User: The target is a DUF6455 domain-containing protein from Alphaproteobacteria.

Target sequence: MQGKKTLDRHEDLMNRMATSLGADLDEAELRGDLTPEGRTDMLMACTGCTDPAACKEWLLGNGSADEAPGYCRNRGSLRELAQR

Starting minibinder: SLFDRIFAFLDELKERHPDLYDSVINIVEAYAEDEANGEMTEEDWEILLRIFDWLERKADDEEIRRMIRRIKAAIEREAEEFRRRNR

Predicted starting complex, target first:
Amino acid sequence: MQGKKTLDRHEDLMNRMATSLGADLDEAELRGDLTPEGRTDMLMACTGCTDPAACKEWLLGNGSADEAPGYCRNRGSLRELAQR
Amino acid sequence: SLFDRIFAFLDELKERHPDLYDSVINIVEAYAEDEANGEMTEEDWEILLRIFDWLERKADDEEIRRMIRRIKAAIEREAEEFRRRNR
């Protein structure tokens, strides 16, 4: 239960972070801008976050933003996807 | 036990590939808790195996890849035993 719960939580946070930056990971994948392996890489990077609680709080205060918070391990990838 | 072997490997991984260690440690700890509580499902064993498949693809050190392959074989054996007990 804890393993699946952890993966689901991080996938939700990752999708919400993308949305805040103006990206949609599902659409990016359908367009070929994001490969299935690339999406897995992003999820694994997100599960390595040391402070998912801070990410959750940041998202509550940032429905739209230009840049992910500095601790986000996906900041660069999300910037690139948001430019598309 | 399997998770004792996994954590011994992760100690080695932390020294050589800290970014890979960071990417998997939280998930592996969560699954170790599930196993200790008897809460692992067939899907959970499959996900754990896929996590180690991912690690093998990202490791650039053949010694580490060999260690991962041994752990994957152990996970596969545990998943098969789980399926036999729960048919």

Expert: Every structure and outcome here is a computer prediction, not a laboratory measurement.

User: The binder's Glu33 rests against target Gln2, and its Asp44 grazes target Met1 and Lys4. What is the expected affinity change for E33Q+D44Y?

Expert: A large predicted decrease, so the starting design remains the current lead. Neither new residue holds a steady contact. Removing two negative charges near the target's N-terminus may hurt.

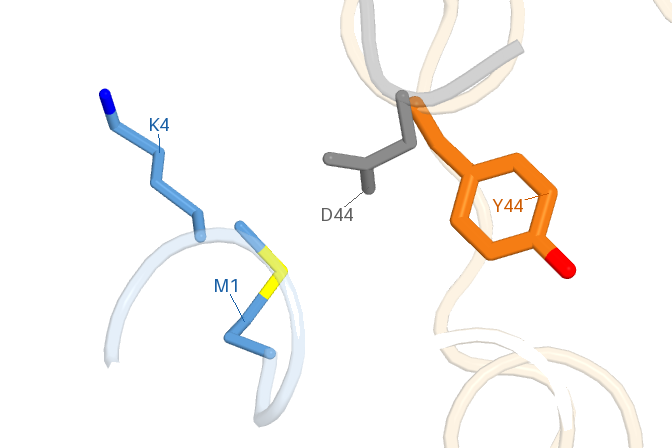
D44Y near target Met1 and Lys4, with the old side chain gray, the new one orange and target residues blue. Each close-up shows one of several predicted models, with close polar atoms joined by dashes; the text counts only contacts that most of the models share.

User: Binder Ser23, in helix 2, touches target Met44 and hydrogen-bonds to Thr47 and Arg73, while loop residue Glu39 brushes target Met1. Does S23A+E39Q lose affinity?

Expert: Yes, predicted affinity falls sharply. Ala23 keeps only its backbone bond to Thr47, Gln39 still brushes Met1, and two salt bridges to target Glu37 disappear. Losing the hydroxyl that engages Arg73 probably contributes.

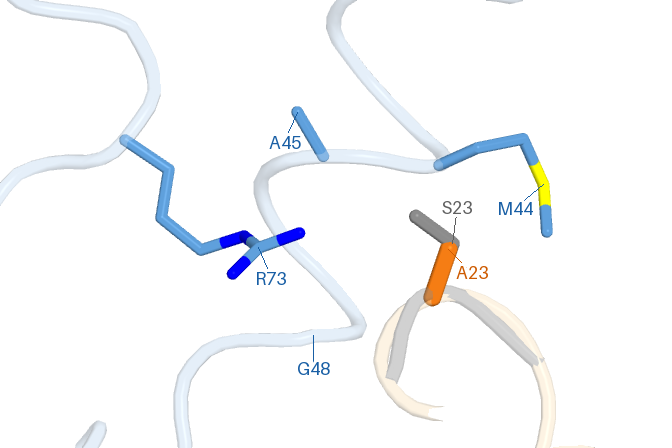
S23A beside target Met44 and Arg73.

User: Does S23Q+D44I, replacing that serine and the aspartate near target Lys4, enhance binding?

Expert: No, modelled binding is much weaker. Gln23 reaches target Ala45 but gives up Arg73, which pairs with binder Asp19 instead. Ile44 leans on target Met1. The new contacts apparently cannot offset what is lost.

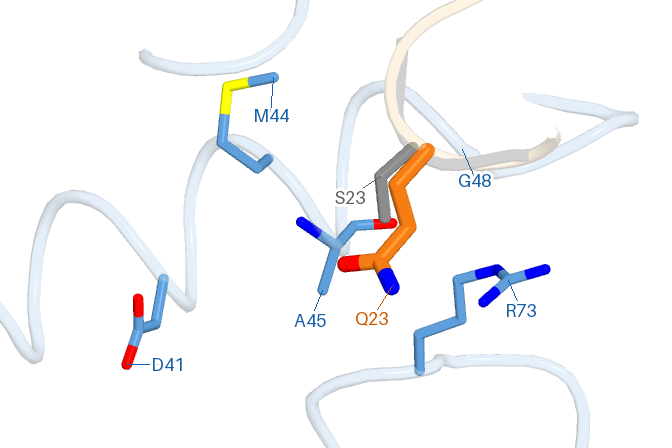
S23Q among target Met44, Ala45 and Arg73.

User: Binder Tyr31 lies against target Gly3, and Glu39 skims target Met1. Would I regret ordering Y31H+E39M?

Expert: Probably; predicted binding gets worse. His31 still covers Gly3, Met39 packs against Met1, and binder Glu43 gains a salt bridge to target Lys4. These contacts don't explain the decline.

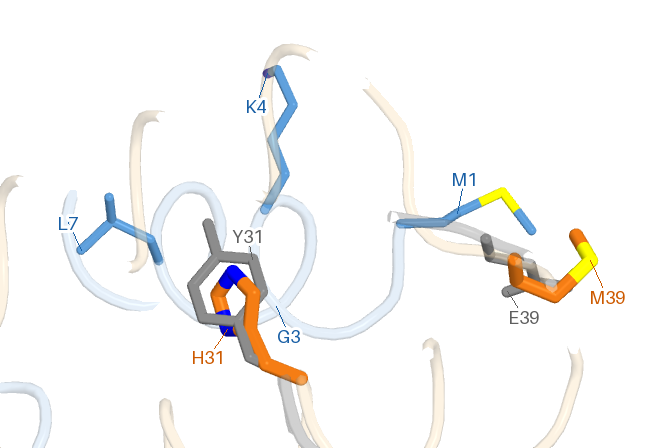
Y31H+E39M near target Met1 and Gly3.

User: What is expected of S23T+D44V, again at the binder positions facing target Arg73 and Lys4?

Expert: A steep drop in predicted affinity. Thr23 retains Met44 and Arg73 but loses its bond to target Thr47, as does binder Asn26. Val44 finds no steady partner. Both newcomers are beta-branched, which may sit poorly in these helices.

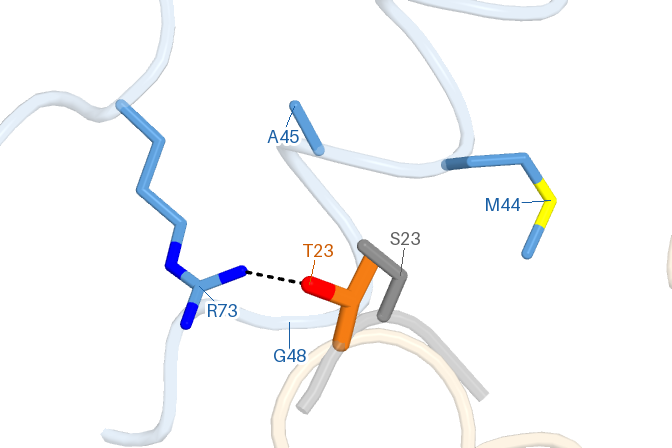
S23T beside target Met44 and Arg73.

User: In helix 3, binder Arg57 forms a salt bridge with target Glu37, and Asp44 skims target Met1 and Lys4. Does D44Y+R57Y lose affinity?

Expert: Yes, a great deal in the model. Tyr44 packs against Met1 and Lys4, but both salt bridges to Glu37 vanish. Every Asp44 replacement so far fares badly, suggesting its charge matters, though none is made alone.

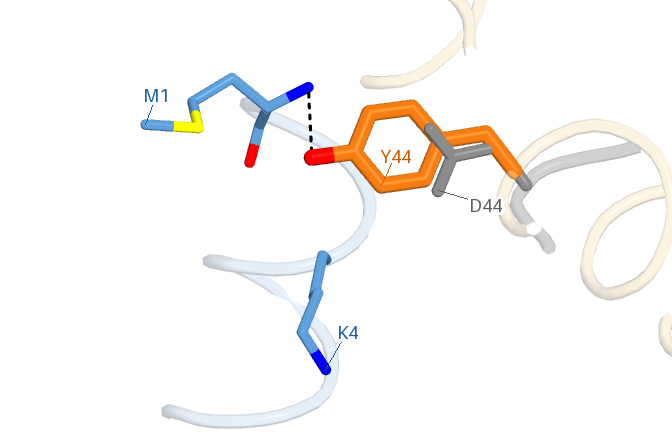
D44Y beside target Met1 and Lys4.

User: Binder Ile27 nestles among target Thr6, Leu7 and Thr47, while Glu43 grazes target Lys4. Does I27R+E43Q enhance binding?

Expert: No, predicted binding is far poorer, and the model cannot place the binder reliably. A long, charged arginine probably suits this largely nonpolar patch badly.

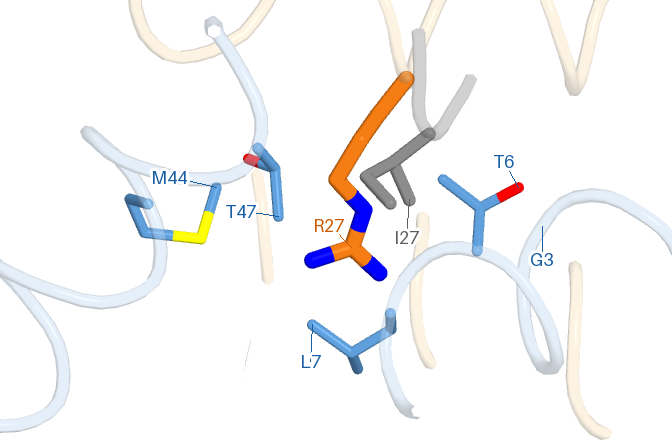
I27R among target Thr6, Leu7 and Thr47.

User: Binder Asn26 hydrogen-bonds to the backbone of target Thr47, and Tyr31 covers target Gly3. Is N26D+Y31N an order I'd regret?

Expert: Probably; modelled binding declines. Asp26 has no lasting contact, Asn31 hardly reaches Gly3, and binder Asp34 loosens its hold on the target's N-terminus. Aspartate lacks asparagine's donor group, which may account for the missing bond.

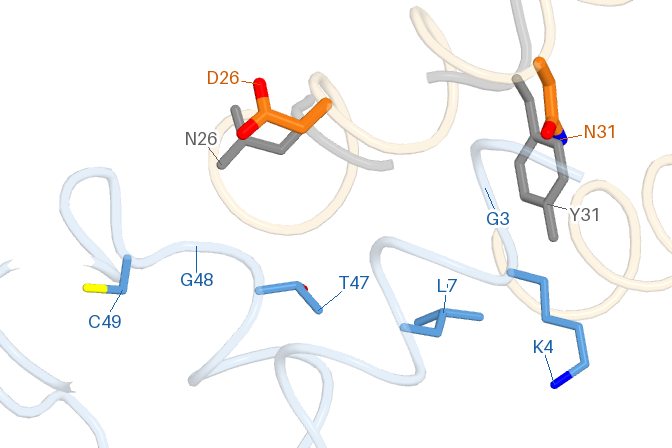
N26D+Y31N near target Gly3 and Thr47.

User: Binder Asp34 hydrogen-bonds to the backbone of target Met1, Gln2 and Gly3, and Arg57 pairs with target Glu37. What affinity change is expected for D34E+R57M?

Expert: A predicted decrease. Glu34 keeps those bonds but stops packing against Gln2, while Met57 merely rests on Glu37. The lost salt bridge is one plausible cause.

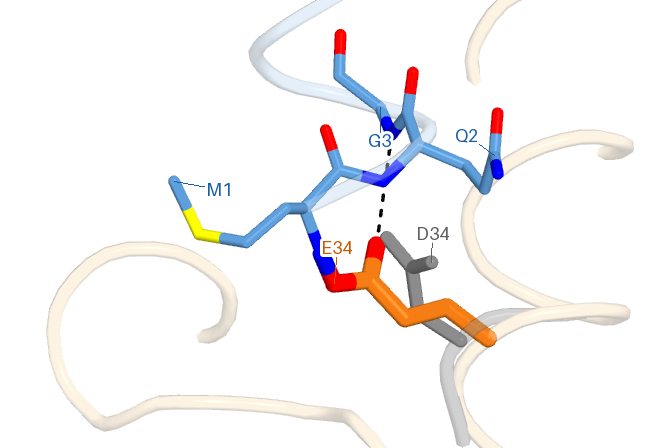
D34E beside target Met1, Gln2 and Gly3.

User: Does I27W+Y31F lose affinity? It replaces the isoleucine against target Leu7 and the tyrosine over target Gly3.

Expert: Yes, the predicted loss is large. Trp27 adds a contact with target Leu43 and a hydrogen bond to Thr47, and Phe31 stays on Gly3, but binder Lys58 loses target Glu37. Tryptophan's bulk may shift the binder.

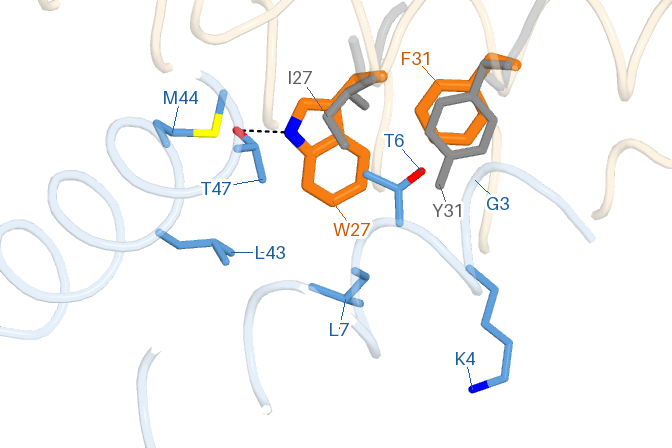
I27W+Y31F near target Gly3, Leu7, Leu43 and Thr47.

User: Binder Asp19 and Glu39 only brush target Arg73 and Met1, respectively. Does D19M+E39N enhance binding?

Expert: No, predicted binding is about the same, and the current lead stands. Met19 bonds to Arg73 through its backbone, which needs no particular side chain, and Asn39 remains marginal. Both positions seem peripheral.

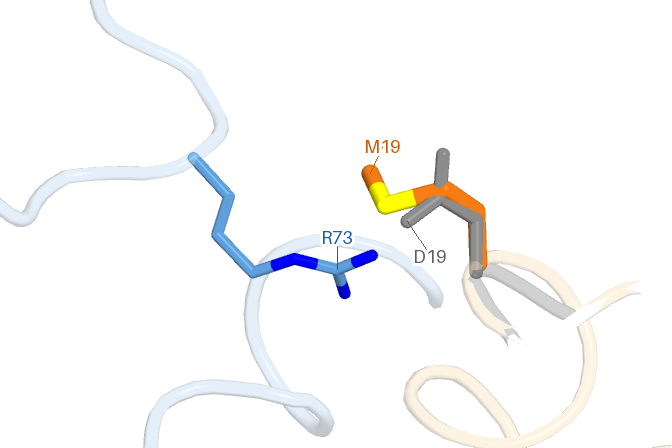
D19M beside target Arg73.

User: Binder Trp54 lies on target Thr40 and Met44 and hydrogen-bonds to Asp41, while Glu43 skims target Lys4. Would I regret E43F+W54E?

Expert: Probably; computed binding is far worse, with no dependable docking arrangement. Glutamate removes a broad nonpolar surface and would put negative charge near Asp41, though Phe43 may contribute too.

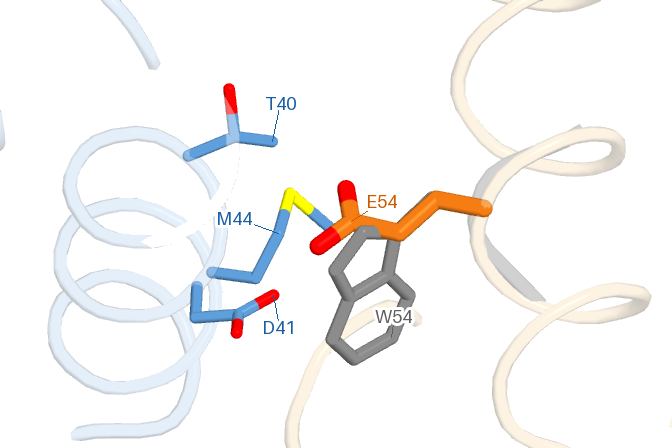
W54E overlaid on the starting design's pose, near target Thr40, Asp41 and Met44.

User: Binder Arg57 and Lys58 both form salt bridges with target Glu37, and Lys58 also with Asp41. What is expected of R57K+K58Q?

Expert: Lower predicted affinity. Lys57 has no stable partner, and Gln58 just grazes Asp41. This acidic patch appears to favor positive charges that can reach it.

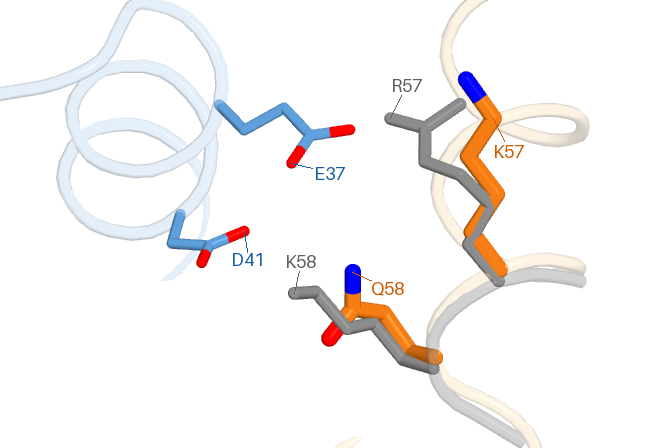
R57K+K58Q near target Glu37 and Asp41.

User: Binder Ser23 contacts target Met44, Thr47 and Arg73, and Ala30 touches target Gln2. Does S23D+A30G lose affinity?

Expert: No, it gains predicted affinity and becomes the current lead. Asp23 keeps Met44 and Thr47 and turns the Arg73 hydrogen bond into a salt bridge. Gly30 only skims target Gln2 and Gly3. The charge pair is the likely reason, though the two substitutions aren't separated.

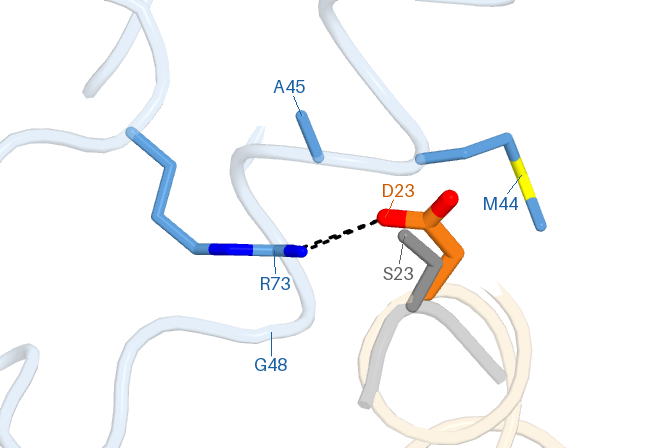
S23D beside target Met44 and Arg73.

User: In this lead, Asp23 pairs with target Arg73, and Ile27 sits against target Leu7, Met44 and Thr47. Does D23S+I27A enhance binding?

Expert: No, it greatly reduces predicted binding. Ser23 loses Arg73 and Thr47, and Ala27 touches only Leu7. Alanine probably underfills the patch, compounding the lost salt bridge.

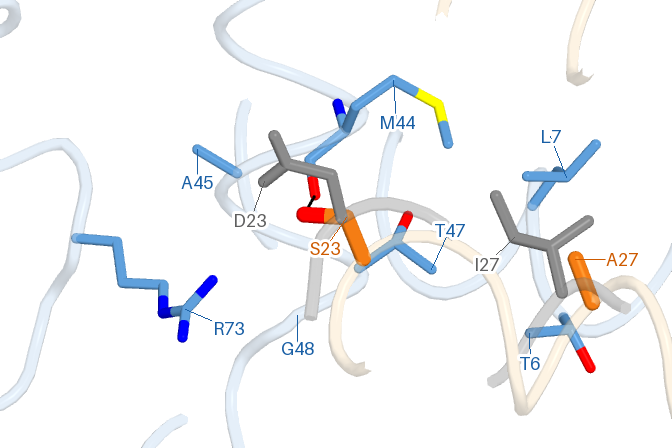
D23S+I27A near target Leu7, Met44, Thr47 and Arg73.

User: The lead's Tyr31 covers target Gly3, while Asp34 bonds to that glycine's backbone and touches target Gln2. Would I regret Y31E+D34S?

Expert: Probably; predicted binding is much worse, and the binder's placement becomes uncertain. Losing both the ring and the aspartate plausibly frees the start of the target's first helix.

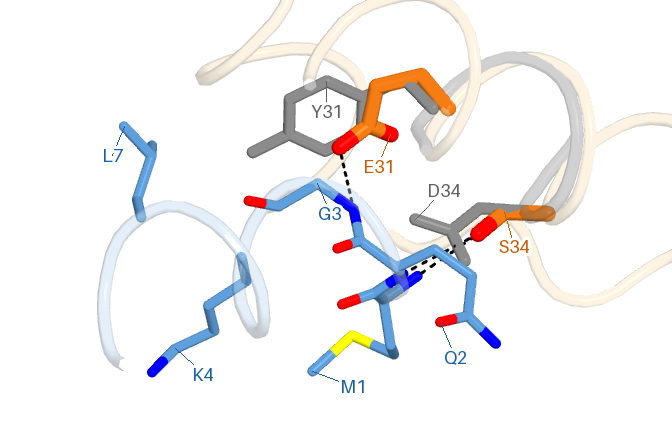
Y31E+D34S near target Gln2 and Gly3.

User: The lead's Asp22 grazes target Thr47, Gly48 and Arg73, and Ile27 contacts target Leu7, Met44 and Thr47. What affinity change is expected for D22L+I27V?

Expert: A predicted increase, making this the current lead. Leu22 packs against Arg73, Val27 fits against Thr6, Leu7 and Thr47, and binder Trp54 adds packing against target Asp41. Leucine may cover the arginine's nonpolar stem while valine adequately fills the patch; either could drive the gain.

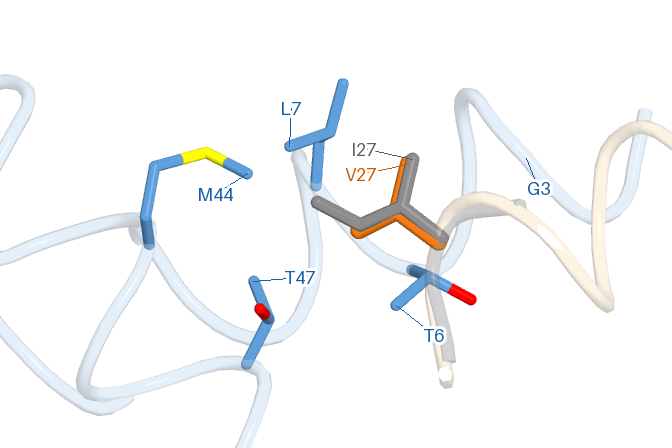
I27V among target Thr6, Leu7 and Thr47.

User: Which design is best overall, and what does this target want?

Expert: The design carrying D22L+S23D+I27V+A30G has a confidently modelled interface and far better predicted binding than the start.

Final sequence: SLFDRIFAFLDELKERHPDLYLDVINVVEGYAEDEANGEMTEEDWEILLRIFDWLERKADDEEIRRMIRRIKAAIEREAEEFRRRNR

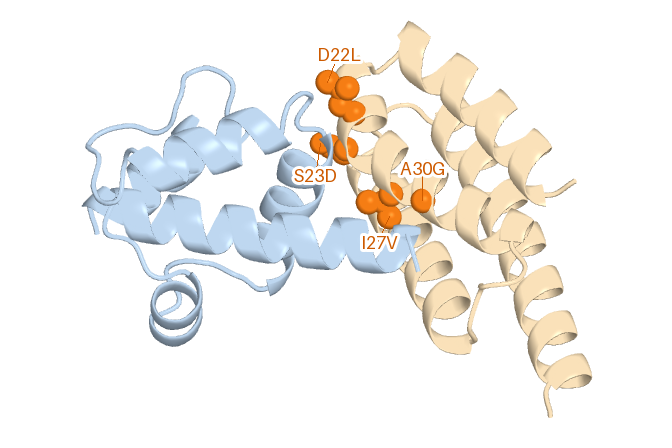
The final complex, with the target pale blue, the binder pale orange and side chains that differ from the start as orange spheres.

Since substitutions come in pairs, individual preferences are inferences. On binder helix 2, the predictions favor aspartate at 23 for target Arg73, with leucine beside it at 22, and a medium nonpolar residue at 27 for target Thr6, Leu7 and Thr47. They also favor keeping Asn26 for the backbone of target Thr47, and Tyr31 and Asp34 for the target's N-terminus.

On helix 3, they favor Trp54, which joins Ile51 against target Met44, and Arg57 and Lys58 facing target Glu37 and Asp41, although only the Lys58–Asp41 bridge appears in the final model. Binder positions 19 and 39 look more forgiving.

The predictions argue against tiny, bulky or positively charged residues at 27, an acid at 54, and stripping the charge from binder Asp44. Extra contacts alone are no guide, since several designs gain them and still lose predicted affinity.